# Editing an antibody Fv against a Meloidogyne incognita ankyrin repeat protein

Target, an ankyrin repeat protein (possibly one domain of it): MDIFMASSIGNYALVEEYILNNNELVNYKNKKGWTPIMYSAQSGNMDVCKLLLDNGANPELTNDVGKNANDLAVYWGHPPFN

Starting Fv, heavy and light chains: VH: EVQLVESGGGLIQPGGSLRLSCAASGLTLSDYSISWVRQAPGKGLEWVSVINNNGRTKYADSVKGRFTISRDNSKNTLYLQMNSLRAEDTAVYYCARLGFDSSSWGQGTLVTVSS VL: DIQMTQSPSSLSASVGDRVTITCQASQDIYYFLNWYQQKPGKAPKLLIYDADSLQTGVPSRFSGSGSGTDFTFTISSLQPEDIATYYCQQAINTSYTFGQGTRLEIK

Residues are numbered sequentially along each chain, without an antibody numbering scheme. The site comprises helical target residues Y18, L20, N21 and N23 to L25, and loop residues M1, D2, N22, Y28, K29 and K31. At the start, heavy R97 forms a salt bridge with target E24, and light D52 with target K31. Heavy F100 and light F32 lie against target L25 and Y28, while CDR-L3 meets target Y18, N21 and N22.

All structures and binding changes here are computed from modelled interfaces, not measured. Each trial edits the parent sequence, the best design so far.

## Trial 1

Heavy N53->T with light Y96->R is predicted to destabilize the complex greatly. In the parent sequence, these residues hydrogen-bond to target N23 and N22, respectively. The variant has no reliable pose, so loss of those bonds is only a possible cause.

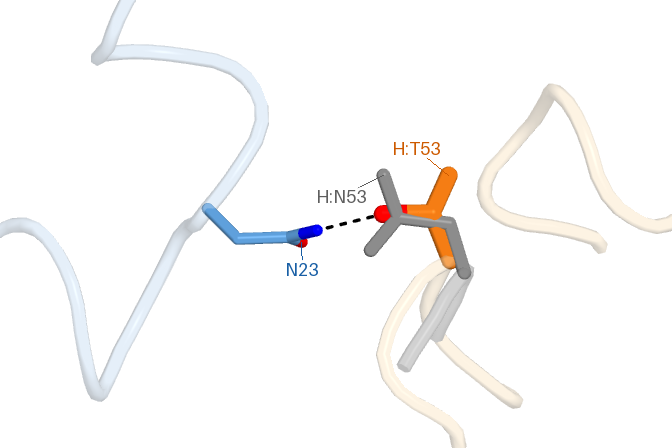
Heavy N53->T beside target N23, with the old side chain gray, the new one orange and target residues blue. Throughout, dashed lines are the polar contacts of just the one model drawn; the description keeps to bonds found in a majority of the models.

## Trial 2

With heavy S33->Y and R56->H plus light D52->N and Y96->N, computed binding goes down sharply. Heavy S33 bonds to target E24 through backbone, and heavy R56 grazes target L20. The light edits remove the charge paired with target K31 and shorten the partner of target N22. The new arrangement is too uncertain to assign blame.

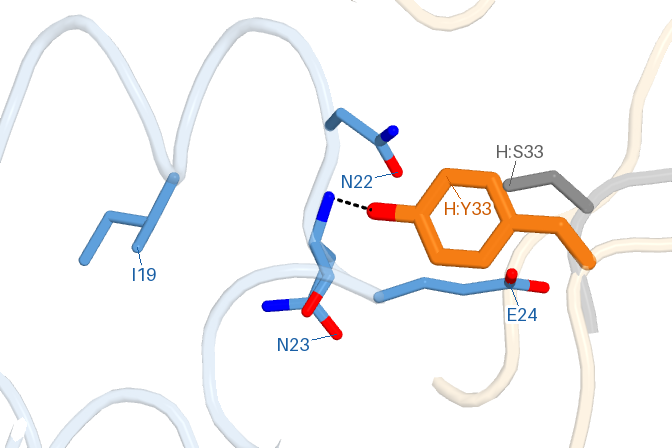
Heavy S33->Y with target I19, N22, N23 and E24.

## Trial 3

Light N93->Q is predicted to stabilize the complex, and the variant becomes the parent sequence. Glutamine extends the amide by one methylene but packs against target N21 just as asparagine does. Elsewhere, heavy F100 loses touch with target N22. These contacts do not explain the gain.

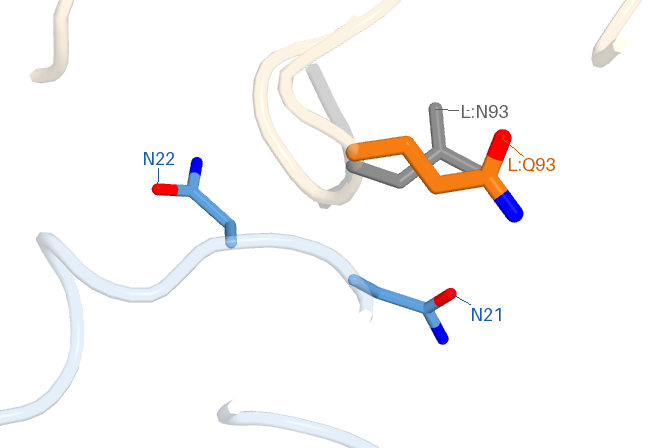
Light N93->Q with target N21 and N22.

## Trial 4

Combining heavy S33->E and N52->Y with light Q93->N and T94->I sends computed binding far down. The original residues all touch the target stretch from N21 to E24. No dependable pose emerges, but glutamate at heavy 33 could repel target E24, and the edit at light 93 undoes the previous gain.

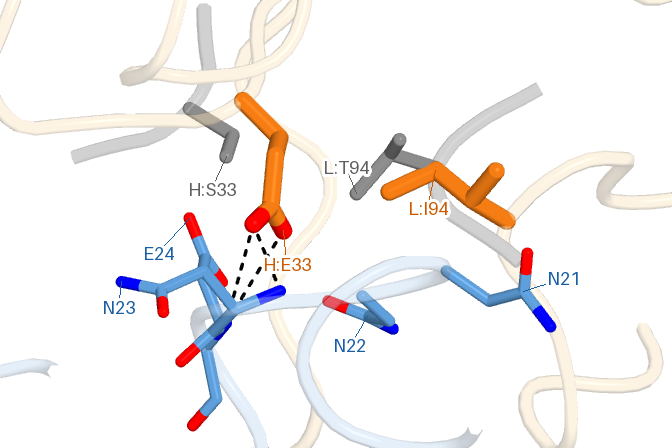
Heavy S33->E and light T94->I with target N21 through E24.

## Trial 5

Heavy D101->Y and light A91->M together are predicted to destabilize the complex severely. Heavy D101 only brushes target Y28, and light A91 bonds to target N22 through backbone. Both replacements are larger and may crowd the interface, although the model cannot place the variant with confidence.

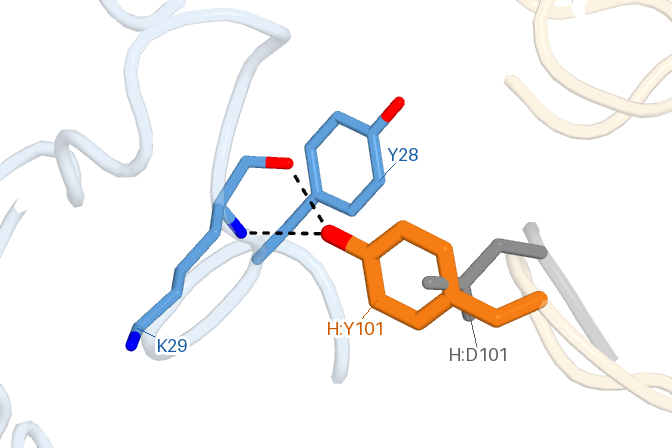
Heavy D101->Y with target Y28 and K29.

## Trial 6

After heavy F100->W, computed binding goes down steeply. Phenylalanine rests against target E24, L25 and Y28, whereas the tryptophan variant finds no convincing pose. As this is the only edit, a reasonable inference is that the larger indole ring fits this space poorly.

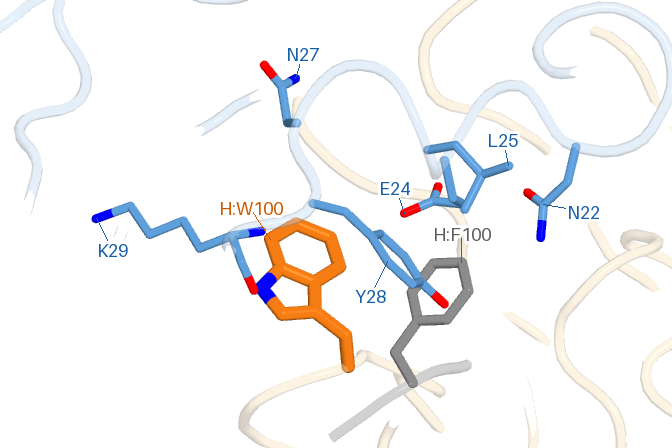
Heavy F100->W with target N22, E24, L25, N27, Y28 and K29.

## Trial 7

Heavy G99->D is predicted to destabilize the complex strongly. Glycine makes only glancing contact with target E24, and the variant's placement is unresolved. Aspartate may put negative charge too near that glutamate, or any side chain here may disturb the shape of CDR-H3.

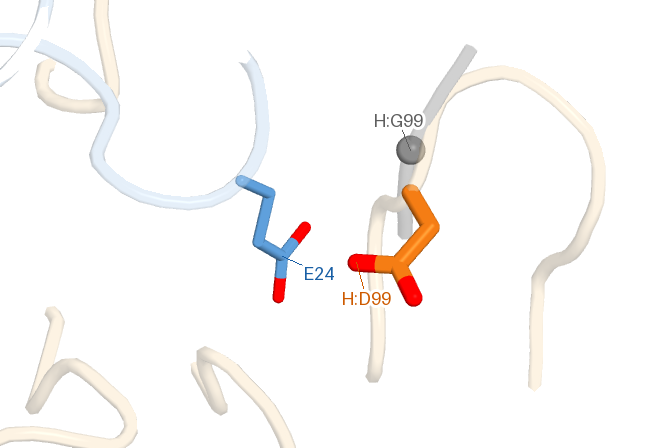
Heavy G99->D beside target E24.

## Trial 8

Computed binding goes far down with heavy G99->S and light F32->S, and no trustworthy pose results. Serine adds a side chain near target E24 at the first position and removes a ring that covers target L25 at the second. Either loop strain or lost hydrophobic packing could be responsible.

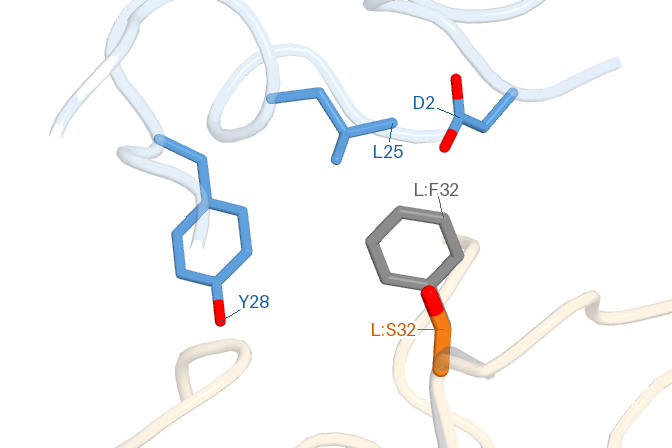
Light F32->S, with the variant laid onto the earlier design's pose, near target D2, L25 and Y28.

## Trial 9

Heavy G99->R with light D50->Y, Q93->L and Y96->L is predicted to destabilize the complex greatly. The light edits replace a carboxylate bonded to target Y28, an amide lying against target N21 and a hydroxyl-bearing partner of target N22. Arginine might complement target E24, but the pose is too uncertain to show any such pairing.

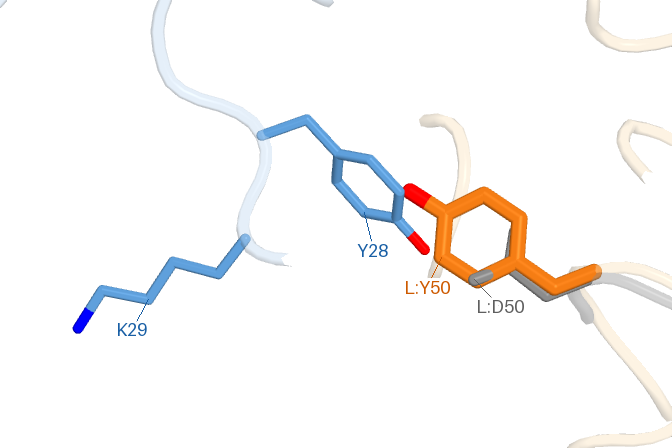
Light D50->Y, with the variant laid onto the earlier design's pose, near target Y28 and K29.

## Trial 10

For heavy S33->T, R97->I and F100->Y with light T94->N, computed binding goes down sharply. All three heavy positions contact target E24 in the parent sequence, and light 94 meets target N21 and N22. Isoleucine cannot keep the salt bridge to target E24, and tyrosine adds a hydroxyl near target L25. Lacking a reliable structure, both remain only suspects.

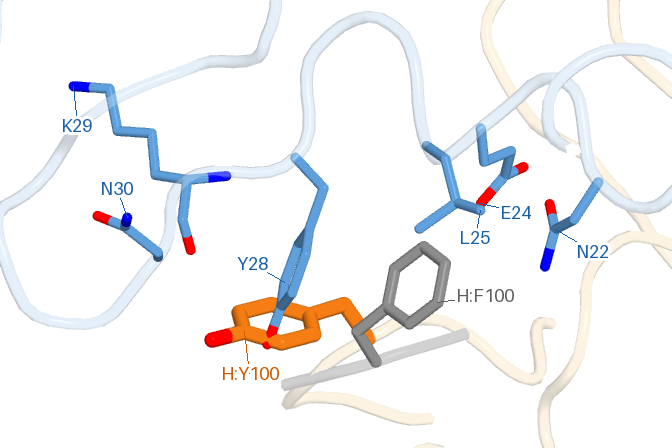
Heavy F100->Y, with the variant laid onto the earlier design's pose, near target N22, E24, L25, Y28, K29 and N30.

## Trial 11

A large predicted destabilization follows heavy R56->L with light D50->N. Heavy R56 has only a marginal contact with target L20, while light D50 both packs against and hydrogen-bonds to target Y28. An amide generally accepts hydrogen bonds less strongly than a carboxylate, which may matter, but the new pose is uncertain and the edits are not separated.

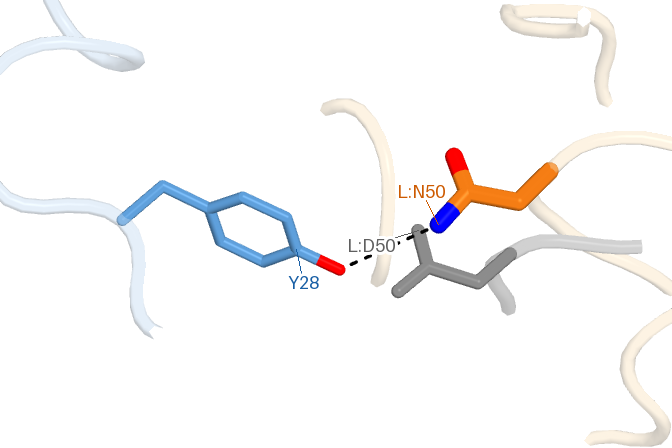
Light D50->N beside target Y28.

## Trial 12

Heavy S33->T and F100->L with light I92->L and T94->N are predicted to stabilize the complex greatly, and all four enter the parent sequence.

Heavy T33 keeps the backbone hydrogen bond to target E24 and adds a side-chain bond to it, while giving up the bond to target N23. Heavy L100 covers target E24, L25 and Y28, as phenylalanine does. Light L92 still packs on target Y18, and light N94 retains the backbone bond to target N21 and the packing on target N22. Nearby, light Y30 gains a hydrogen bond to target Y18, and light Y31 loses one to target D2.

The trial credits no single edit. Heavy S33->T and light T94->N also occur in trial 10, which shows how much the accompanying edits matter.

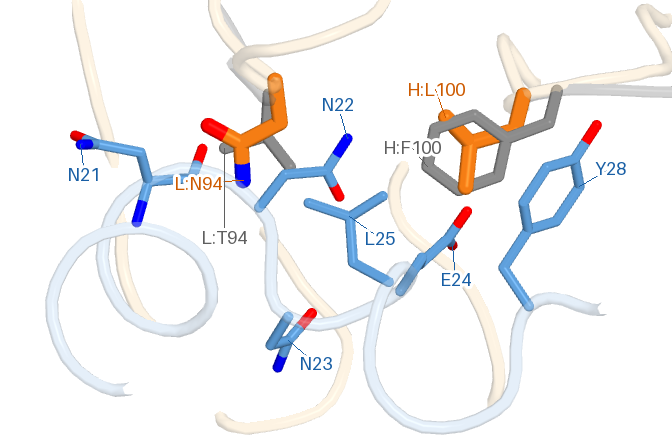
Heavy F100->L and light T94->N with target N21 through L25 and Y28.

## Trial 13

With light Y31->R and F32->L, computed binding goes up, and both edits are carried forward. Light L32 preserves the ring's packing on target L25 and Y28, so aromaticity appears unnecessary here. Light Y31 only skims target D2, F4 and N30, whereas arginine sits near the like-charged target K31. Heavy D101 also loses packing on target Y28, and light Q93 on target N21. The contacts leave the improvement unexplained.

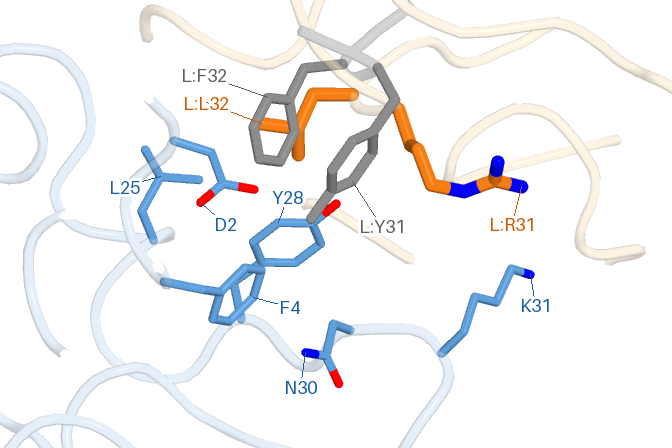
Light F32->L and Y31->R with target D2, F4, L25, Y28, N30 and K31.

## Trial 14

Heavy L100->A with light D50->N is predicted to destabilize the complex severely, leaving no well-defined pose. Both original residues touch target Y28. Alanine offers much less nonpolar surface and asparagine removes a charge, so the edits may weaken the same patch together.

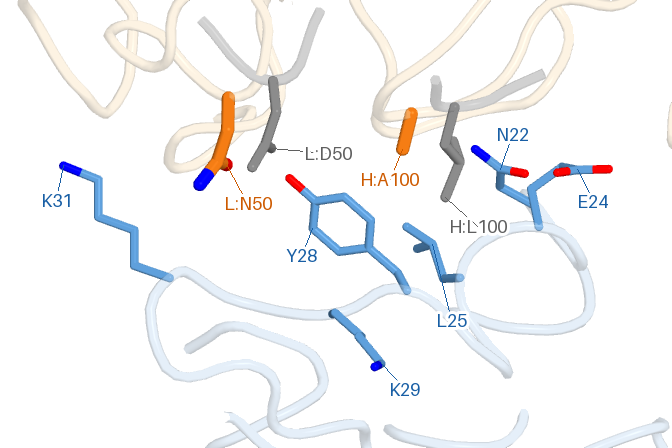
Heavy L100->A and light D50->N with target N22, E24, L25, Y28, K29 and K31.

## Trial 15

Light R31->Y, L32->H, A91->S and Y96->R drive computed binding far down. Some new contacts look attractive: light Y31 packs against and bonds to target D2, light R96 forms a salt bridge with target E24, and light S91 keeps the backbone bond to target N22.

However, light H32 hardly reaches target L25 and no longer packs on target Y28. Hydrogen bonds from light 96 to target N22 and from heavy K58 to the backbone of target N21 also disappear. These losses presumably outweigh the added polar contacts.

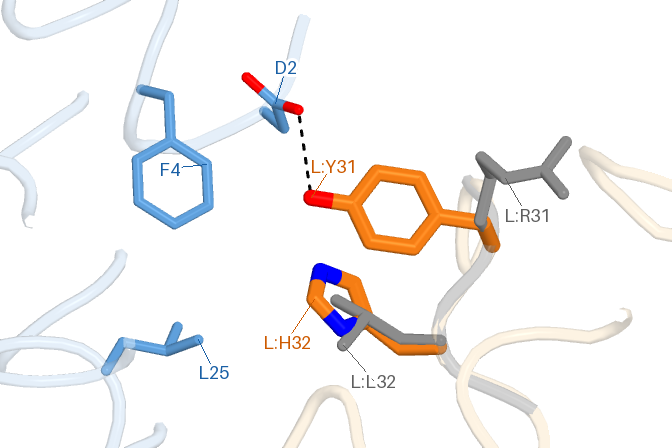
Light R31->Y and L32->H, with the old binder laid onto the new pose, near target D2, F4 and L25.

## Trial 16

Heavy L100->F, which restores the starting residue, is predicted to destabilize the complex. Leucine packs on target E24, L25 and Y28, but phenylalanine now reaches only Y28. This isolates a preference for leucine in the present parent sequence, probably because its branched shape fits better than a flat ring.

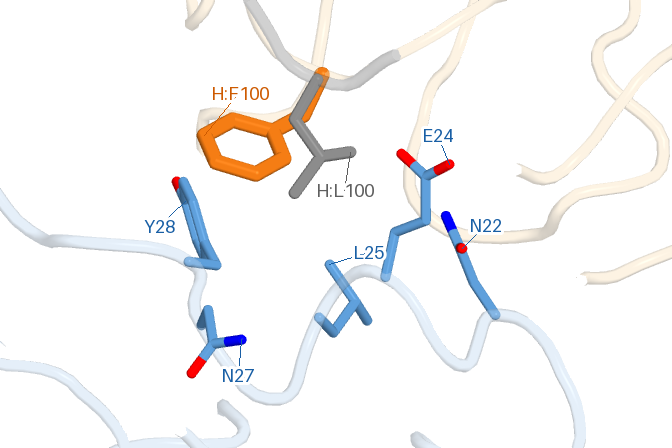
Heavy L100->F with target N22, E24, L25, N27 and Y28.

## Trial 17

Computed binding goes down steeply with heavy L100->G. The packing on target E24, L25 and Y28 vanishes, and glycine keeps no persistent contact with the target. Smaller is therefore not simply better: the position seems to need enough side chain to fill the space.

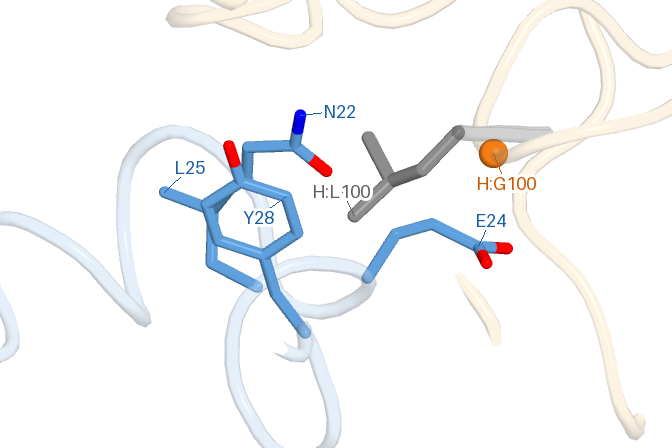
Heavy L100->G with target N22, E24, L25 and Y28.

## Trial 18

Heavy L100->Q with light Q93->N is predicted to destabilize the complex greatly, and the variant cannot be placed reliably. Glutamine brings a polar amide to the patch around target L25, which may be costly to bury. The light edit shortens a residue now only grazing target N21 and N22, but reverses trial 3 and may contribute.

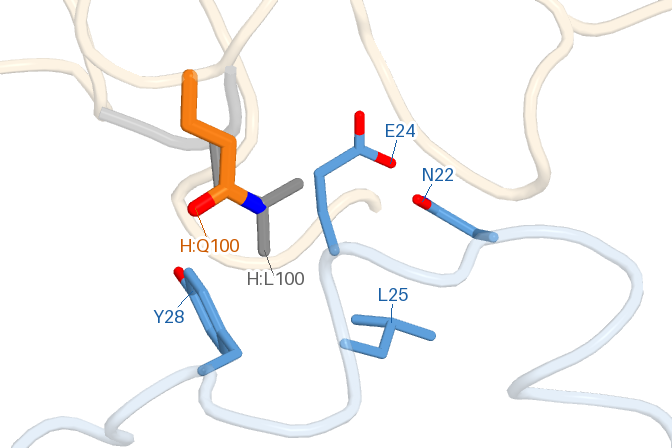
Heavy L100->Q with target N22, E24, L25 and Y28.

## What the target wants

The best design comes from trial 13, with computed binding far above that of the start and a confidently modelled interface. It carries heavy S33->T and F100->L, and light Y31->R, F32->L, I92->L, N93->Q and T94->N.

Final sequence: VH: EVQLVESGGGLIQPGGSLRLSCAASGLTLSDYTISWVRQAPGKGLEWVSVINNNGRTKYADSVKGRFTISRDNSKNTLYLQMNSLRAEDTAVYYCARLGLDSSSWGQGTLVTVSS VL: DIQMTQSPSSLSASVGDRVTITCQASQDIYRLLNWYQQKPGKAPKLLIYDADSLQTGVPSRFSGSGSGTDFTFTISSLQPEDIATYYCQQALQNSYTFGQGTRLEIK

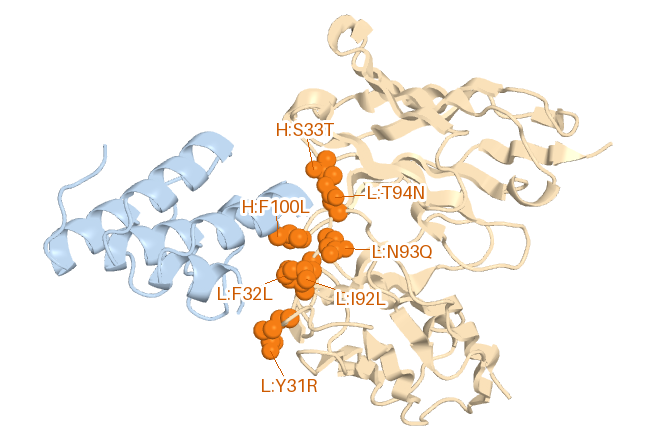
The final complex, with the target pale blue, the binder pale orange and side chains that differ from the start as orange spheres.

The predictions favor medium-sized hydrophobic side chains against target L25 and Y28. Leucine at heavy 100 has the clearest support, and leucine at light 32 packs on the same patch. Glutamine is favored over asparagine at light 93, for reasons the contacts do not reveal.

Around this core, the favored design pairs heavy R97 with target E24 and light D52 with target K31. Light D50 hydrogen-bonds to target Y28, and light Y30 and L92 cover target Y18. Heavy N53, light Y96 and the CDR-L3 backbone supply hydrogen bonds to the target asparagines N21 to N23. These contacts seem worth keeping, although edits that remove them are tested only in combination.

The predictions argue against a bulky ring or a missing side chain at heavy 100, and against replacing glycine at heavy 99, most directly with aspartate. More tentatively, they disfavor polar residues at heavy 100 or light 32, even when other edits add a salt bridge nearby.